# Minibinder mutations at the interface with a DHHA1 domain-containing protein

The target is a bacterial DHHA1 domain-containing protein.

Target sequence: MPESQEQLLRCSTVHGNLLVLDLRNEETIYAVNRFMVYALFPQTNISIHVLWGLQKQNTVFATGKSITNRSSNTHIGELMLSYGGGGHANAGTCQVDNAQAADVLQALISKINADG

Starting binder sequence: SAERAAIRAAIDVLRRAERGEPAEGPLPPKPEGDDPVSRALFLALISALDPEHFRGDPRVRRAIRVLERELRQ

Predicted starting complex, target first:
């Protein structure tokens, strides 16, 4: 079994329309076939990769729309901007304080699911 | 050296992302500093996770220049 697929299956959680890939505890991060990601989790329309920022001084949410499930109404760049980040219609990032990261993730889950 | 190999690998990742092309396999190690080289290496990592969204991104070209300068020292 390829390490990239095993990492994806181990690190992913589904929260309604959102796929969360928490990579903060991973020593090596593997590039994954993005079609594989959305084939394994077809109900999801957005993914968030969770990473430590440089020197673990903050938490990075790298957010993108599914390439196969185009149902999302969320404007990713605008969403990321509301948390001090940015991007464009289909992808963006934000960086948040570590102490707030869990609360921000819950807010992102709620907003993404409310948007549909 | 291992550091220079990681820089070369990150340049390849960034060039692929500039063209919207996927990377494969293990990605270069996550950098530990917050200096310009470390920021460029971190951008390489992020760009590999969603390369289509970095096609033509000027931040990618700037990061490549930073890393290429580091290799010339």

All structures here are models, and every effect on binding is a computed estimate that no experiment has tested.

## The long loop and its neighboring helices

The first trial changes binder residues Gly25 to Pro, Leu27 to Arg and Pro31 to Ala, all in the long loop before helix 2. Gly25 and Leu27 form backbone hydrogen bonds with target Ala31 and Ile29, respectively. Leu27 also packs against target Ile29, Tyr30 and Ala31, and Pro31 against target Leu54. The calculation strongly disfavors the variant, which has no reliable pose. Proline may distort the backbone pairing, while arginine brings charge to a largely nonpolar patch.

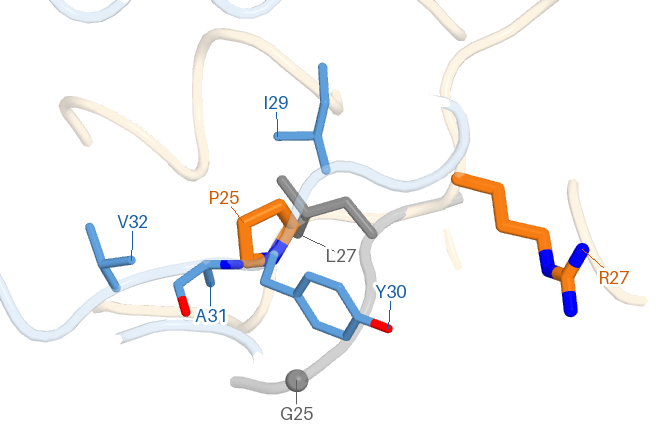
Leu27 to Arg and Gly25 to Pro, superimposed on the earlier pose near target Ile29 to Val32, with old side chains gray, new ones orange and target residues blue. Each close-up shows one of several predicted models, with close polar atoms joined by dashes; the discussion ignores those that don't recur across predictions.

The second trial combines Lys30 to Pro, Glu52 to Asp and His53 to Phe. Lys30 grazes target Trp52; beyond helix 2, Glu52 packs and forms a salt bridge with target Arg34, and His53 rests on target Asn90 and Ala91. These mutations are predicted to destabilize the complex. Asp52 keeps the bridge but loses the packing, Pro30 has no lasting contact, and Phe53 shifts to target His88, Ala91 and Gly92. Any of these could contribute.

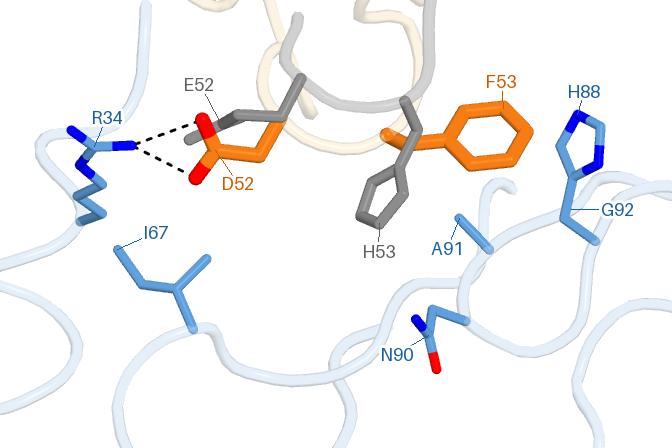
His53 to Phe and Glu52 to Asp, with target Arg34, His88, Asn90 and Ala91.

The third trial changes Ala5 to Glu in helix 1, where alanine has no persistent target contact. The mutation is predicted to stabilize the complex, and the variant becomes the current lead. Glu5 makes no lasting contact either, so the interface offers no explanation.

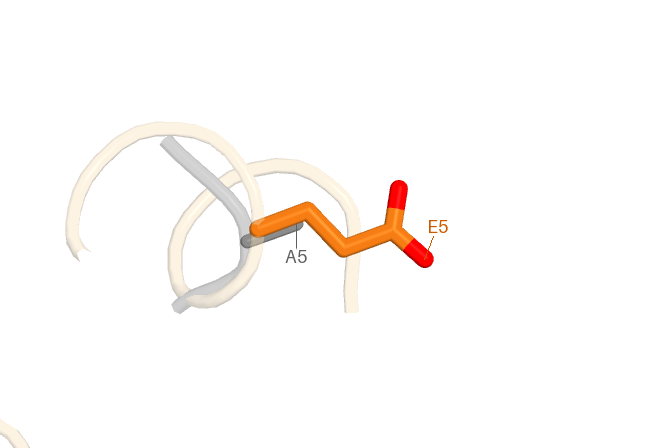
Ala5 to Glu, with no target residue near enough to draw.

The fourth trial changes Ala23 to Ser, Leu27 to Met and Ile46 to Leu. Ala23 brushes target Ala31, Leu27 lies along target Ile29 to Ala31, and Ile46, in helix 2, grazes target Leu51 and Val60. Predicted stability is essentially unchanged, and the current lead stays. Ser23 and Leu46 remain marginal contacts. Met27 loses target Tyr30 but keeps its other packing and backbone bond, suggesting that another flexible hydrophobic residue can serve here.

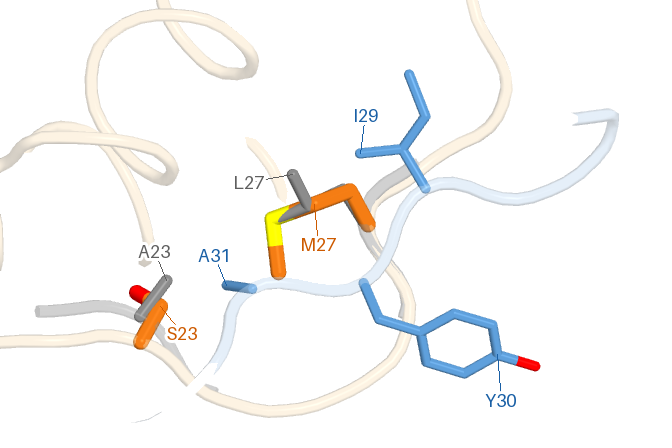
Leu27 to Met and Ala23 to Ser, beside target Ile29, Tyr30 and Ala31.

## Helix 2 and the adjoining loops

The fifth trial pairs Gly25 to Leu with Leu49 to His. Gly25 bonds to the backbone of target Ala31. Leu49 packs against target Leu23, His49 and Leu51, and its backbone hydrogen-bonds to target Arg34. A large destabilization is predicted, with no dependable pose. The loop may need glycine's conformational freedom, or a polar ring may suit the leucine-lined site poorly.

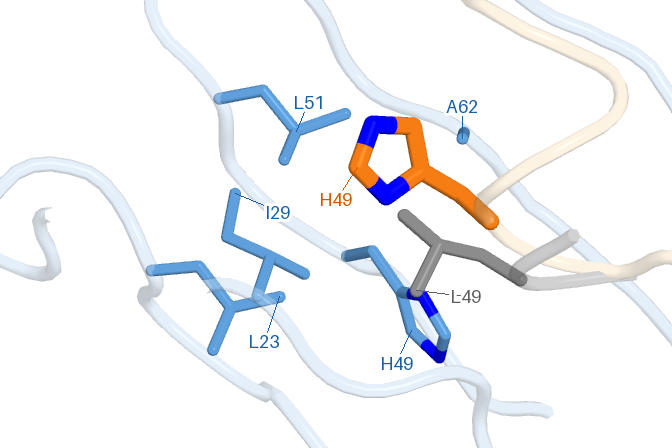
Leu49 to His, among target Leu23, Ile29, His49 and Leu51.

The sixth trial makes one mutation, Pro31 to Ile, where proline rests on target Leu54. It is strongly disfavored by the calculation. Ile31 only skims target Leu54 and Gln55, and binder Asp34 loses its packing on target Gln55. Since isoleucine is also hydrophobic, proline's ring probably matters for shaping the loop.

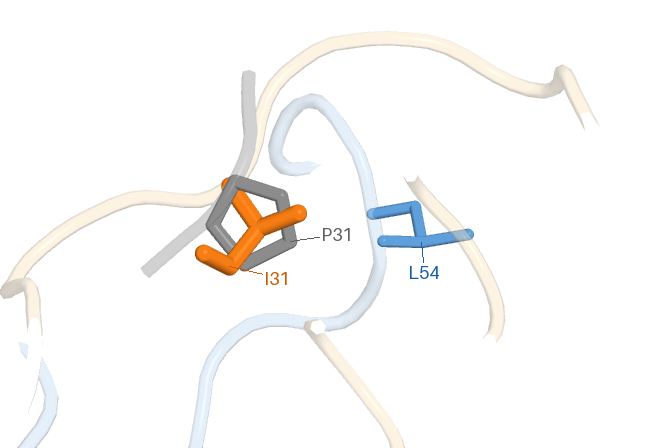
Pro31 to Ile, next to target Leu54.

The seventh trial changes Lys30 to Pro, Leu49 to Pro and Arg55 to Thr. Of these, only Leu49 holds steady contacts, including target Leu23, His49 and Leu51. The combination is predicted to destabilize the complex greatly, leaving its geometry uncertain. Proline could disrupt helix 2 as well as remove packing, though its effect is not isolated.

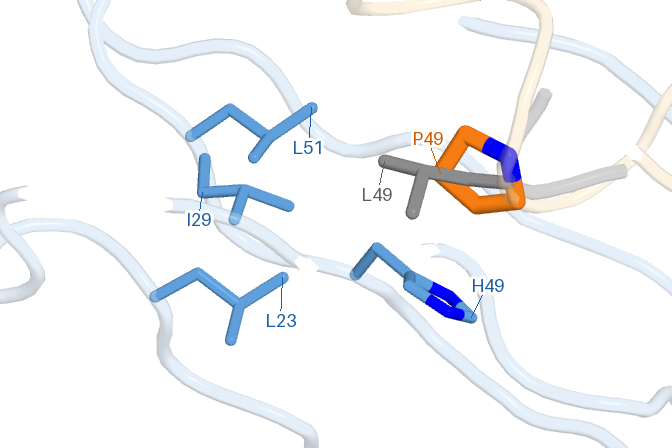
Leu49 to Pro, with target Leu23, Ile29, His49 and Leu51.

The eighth trial couples Lys30 to Pro with Val66 to Ile, in helix 3. Neither original residue consistently touches the target. The calculation heavily disfavors the pair and finds no trustworthy pose. Lost side-chain contacts cannot explain this, and Pro30 allowed a pose in the second trial, so the cause is unclear.

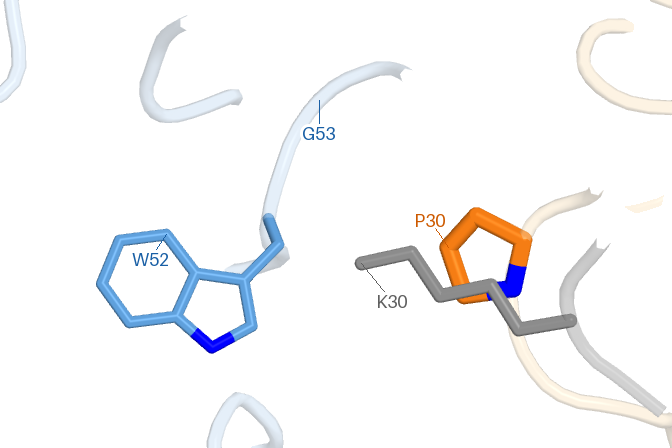
Lys30 to Pro, near target Trp52 and Gly53.

The ninth trial changes Glu24 to Lys and Leu49 to Tyr. Glu24 brushes target Ala31, while Leu49 sits against target Leu23, His49 and Leu51. The predicted destabilization is large, and no pose is convincing. Tyrosine may be too bulky and rigid for this site, although the charge reversal could also count.

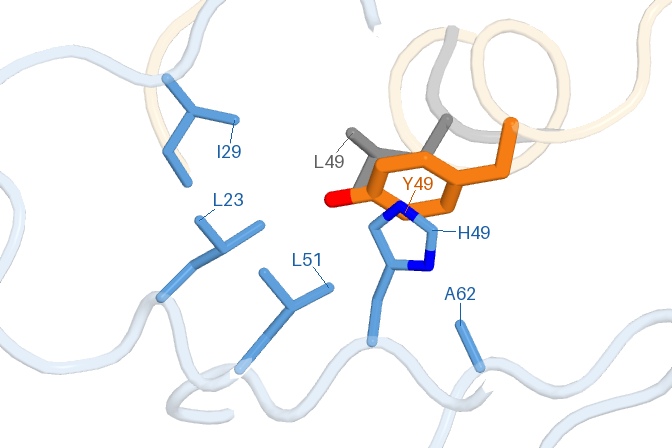
Leu49 to Tyr, among target Leu23, His49, Leu51 and Ala62.

The tenth trial introduces Pro31 to Leu, Leu45 to Phe and Ile46 to Phe. Pro31 contacts target Leu54, Leu45 packs on target Ile29, and Ile46 grazes target Leu51 and Val60. This set is strongly disfavored by the calculation, without a reliable pose. Adjacent aromatic rings may crowd the helix face, but replacing Pro31 was already costly alone.

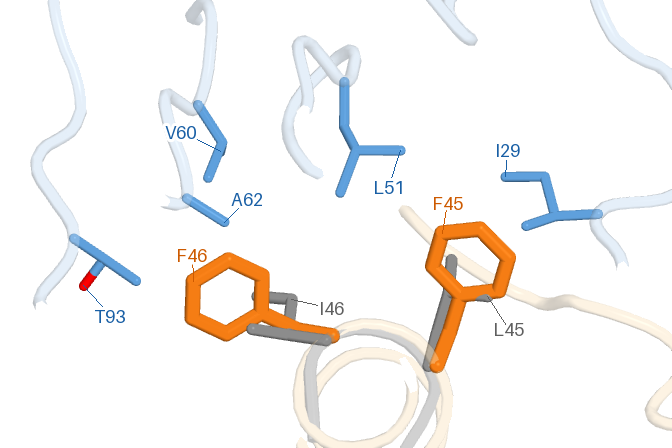
Ile46 to Phe and Leu45 to Phe, superimposed on the earlier pose beside target Ile29, Leu51 and Val60.

The eleventh trial combines Leu27 to Lys with Asp50 to Glu. Leu27 packs and pairs its backbone with target Ile29, while Asp50 lightly touches target Arg34 and Gly64. The mutations are predicted to destabilize the complex severely. Glu50 meets target Ala62 and Thr63, and binder Phe42 and His53 gain contacts. However, Lys27 retains only target Tyr30 and Ala31, and binder Pro26 and Leu49 lose packing. The backbone bonds from binder positions 25 and 27 both disappear, suggesting that the loop has slipped.

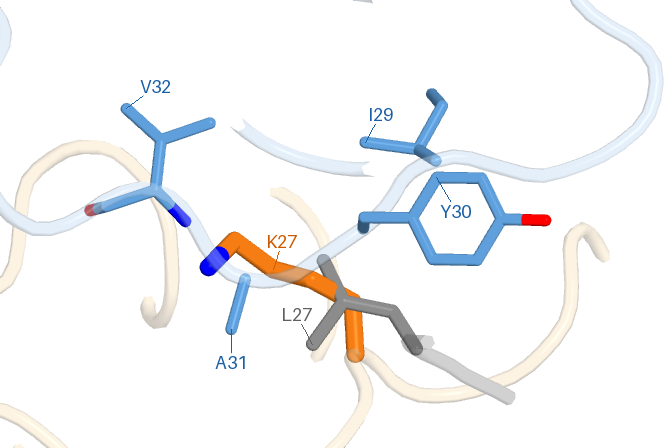
Leu27 to Lys, alongside target Ile29, Tyr30, Ala31 and Val32.

The twelfth trial changes Glu32 to Asp and Leu49 to Met. Glu32 grazes target Gln55, and Leu49 contacts target Leu23, Arg34, His49 and Leu51. The calculation favors the pair, and both enter the current lead. Asp32 still brushes target Gln55. Met49 keeps target His49 and trades its other partners for target Ala62, while binder His53 gains target His88. A flexible, unbranched side chain may fit better here, though Asp32 could share the credit.

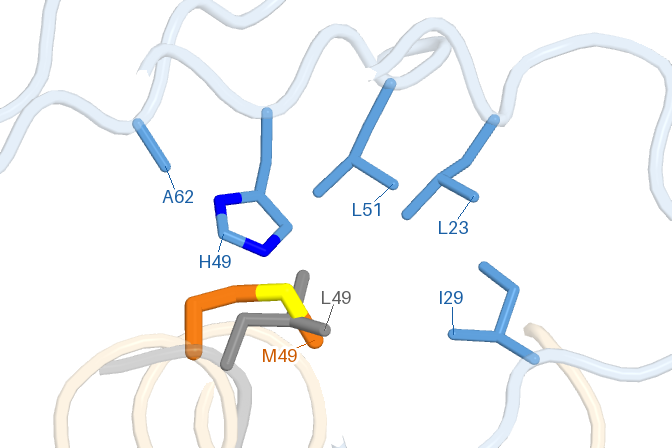
Leu49 to Met, with target Leu23, His49, Leu51 and Ala62.

## The loops facing target Asn33, Arg34 and Gln55

The thirteenth trial changes Ala23 to Gly and Gly33 to Ala. Ala23 lightly touches target Ala31, and Gly33 skims target Leu54 and Gln55. A large destabilization is predicted, and the pose becomes uncertain. With such faint contacts, altered loop flexibility is a plausible cause.

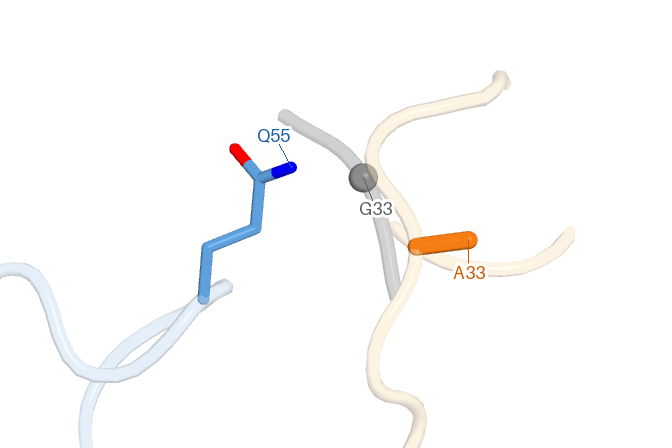
Gly33 to Ala, near target Gln55.

The fourteenth trial combines Ala23 to Ile, Asp50 to Asn and Glu52 to Arg. Ala23 grazes target Ala31, and in the current lead both acidic residues form salt bridges with target Arg34. Together the mutations are predicted to stabilize the complex, and all are carried forward. Ile23 packs on target Ala31, Arg52 on target Ile67, and Asn50 brushes target Ala62 to Gly64 and Ala91. Binder Glu24 gains a hydrogen bond to target Asn33. These gains may outweigh the lost salt bridges, which can contribute little when exposed to water.

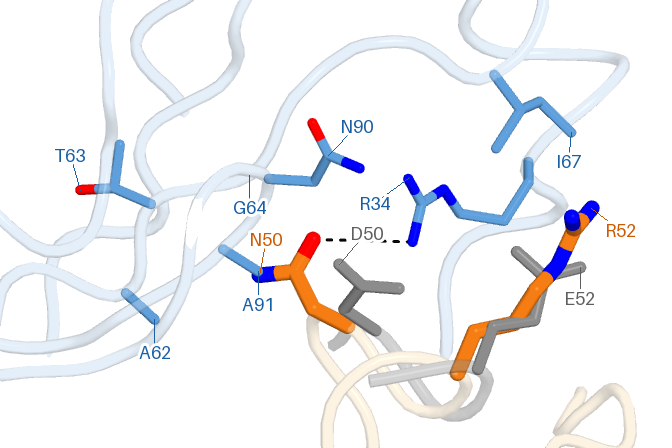
Asp50 to Asn and Glu52 to Arg, with target Arg34, Ala62, Gly64 and Ile67.

The fifteenth trial changes Glu24 to Arg, Leu27 to Arg and Asp32 to Ser. Glu24 hydrogen-bonds to target Asn33, Leu27 lies along target Ile29 to Ala31, and the Asp32 backbone bonds to target Gln55. The calculation strongly disfavors the variant and yields no secure pose. Every variant with a positive charge at position 27 has fared badly, although always alongside other mutations.

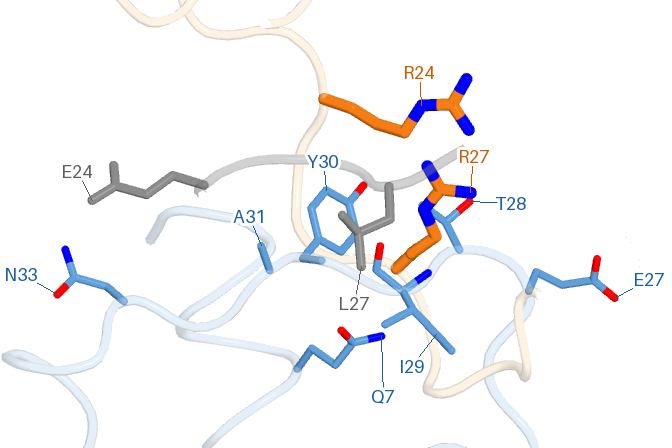
Leu27 to Arg and Glu24 to Arg, superimposed on the earlier pose near target Ile29, Tyr30, Ala31 and Asn33.

The sixteenth trial introduces Pro26 to His, Gly33 to Ile and Arg52 to Ser. Pro26 packs on target Tyr30, Gly33 skims target Leu54 and Gln55, and Arg52 rests on target Ile67. These mutations are predicted to destabilize the complex greatly, with no credible pose. Replacing both proline and glycine may reshape the loop, and serine is probably too short to reach target Ile67.

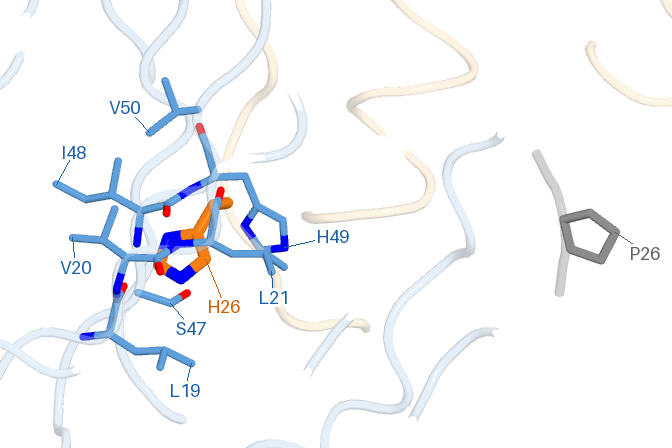
Pro26 to His, superimposed on the earlier pose with target Leu19 to Leu21 and Ser47 to Val50.

The seventeenth trial changes only Glu24 to Tyr, where glutamate hydrogen-bonds to target Asn33. The mutation is disfavored by the calculation. Tyr24 merely brushes target Ala31 and Asn33, so the lost hydrogen bond is the likely cost.

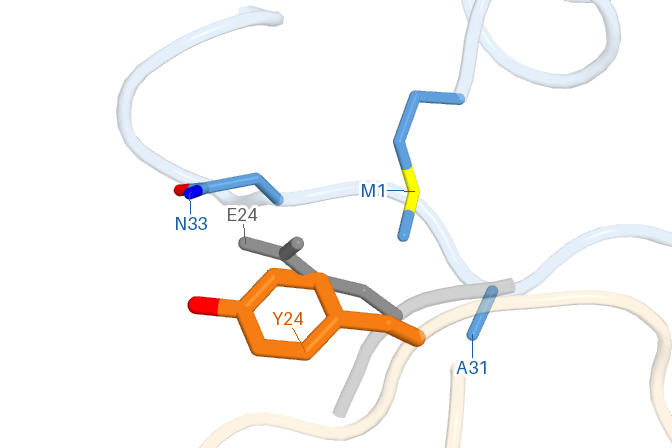
Glu24 to Tyr, near target Ala31 and Asn33.

## What the target asks of a binder

The best design comes from the fourteenth trial and carries Glu5, Ile23, Asp32, Met49, Asn50 and Arg52. Its interface is modeled with confidence, and the calculation strongly favors it over the starting binder.

Final binder sequence: SAEREAIRAAIDVLRRAERGEPIEGPLPPKPDGDDPVSRALFLALISAMNPRHFRGDPRVRRAIRVLERELRQ

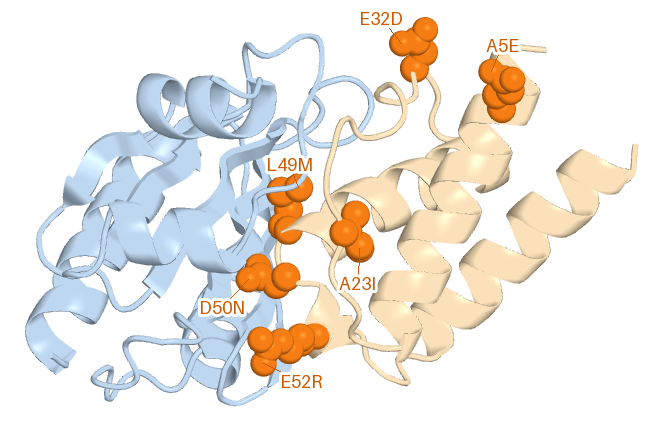
The final complex, with the target pale blue, the binder pale orange and side chains that differ from the start shown as orange spheres.

The predictions favor a binder loop that pairs its backbone with target Ile29 and Ala31, using Gly25 and a hydrophobic residue such as leucine at position 27. Around it, Ile23 packs on target Ala31, Pro26 on target Tyr30, and Glu24 accepts a hydrogen bond from target Asn33. Pro31 belongs against target Leu54, with Asp32 and Asp34 beside target Gln55.

On helix 2, the favored face is mainly hydrophobic: Phe42 against target Leu54 and Val60, Leu45 against target Ile29, and flexible Met49 against target His49 and Ala62. Beyond it, long Arg52 reaches target Ile67, and His53 meets target His88, Asn90 and Ala91. Salt bridges to target Arg34 appear dispensable.

The clearest mutations to avoid, each tested alone, are Pro31 to Ile and Glu24 to Tyr. On evidence from combined mutations, the predictions also disfavor replacing Gly25, Pro26 or Gly33, placing proline at binder position 30 or positive charge at 24 or 27, and introducing ring-bearing residues at 45, 46 or 49.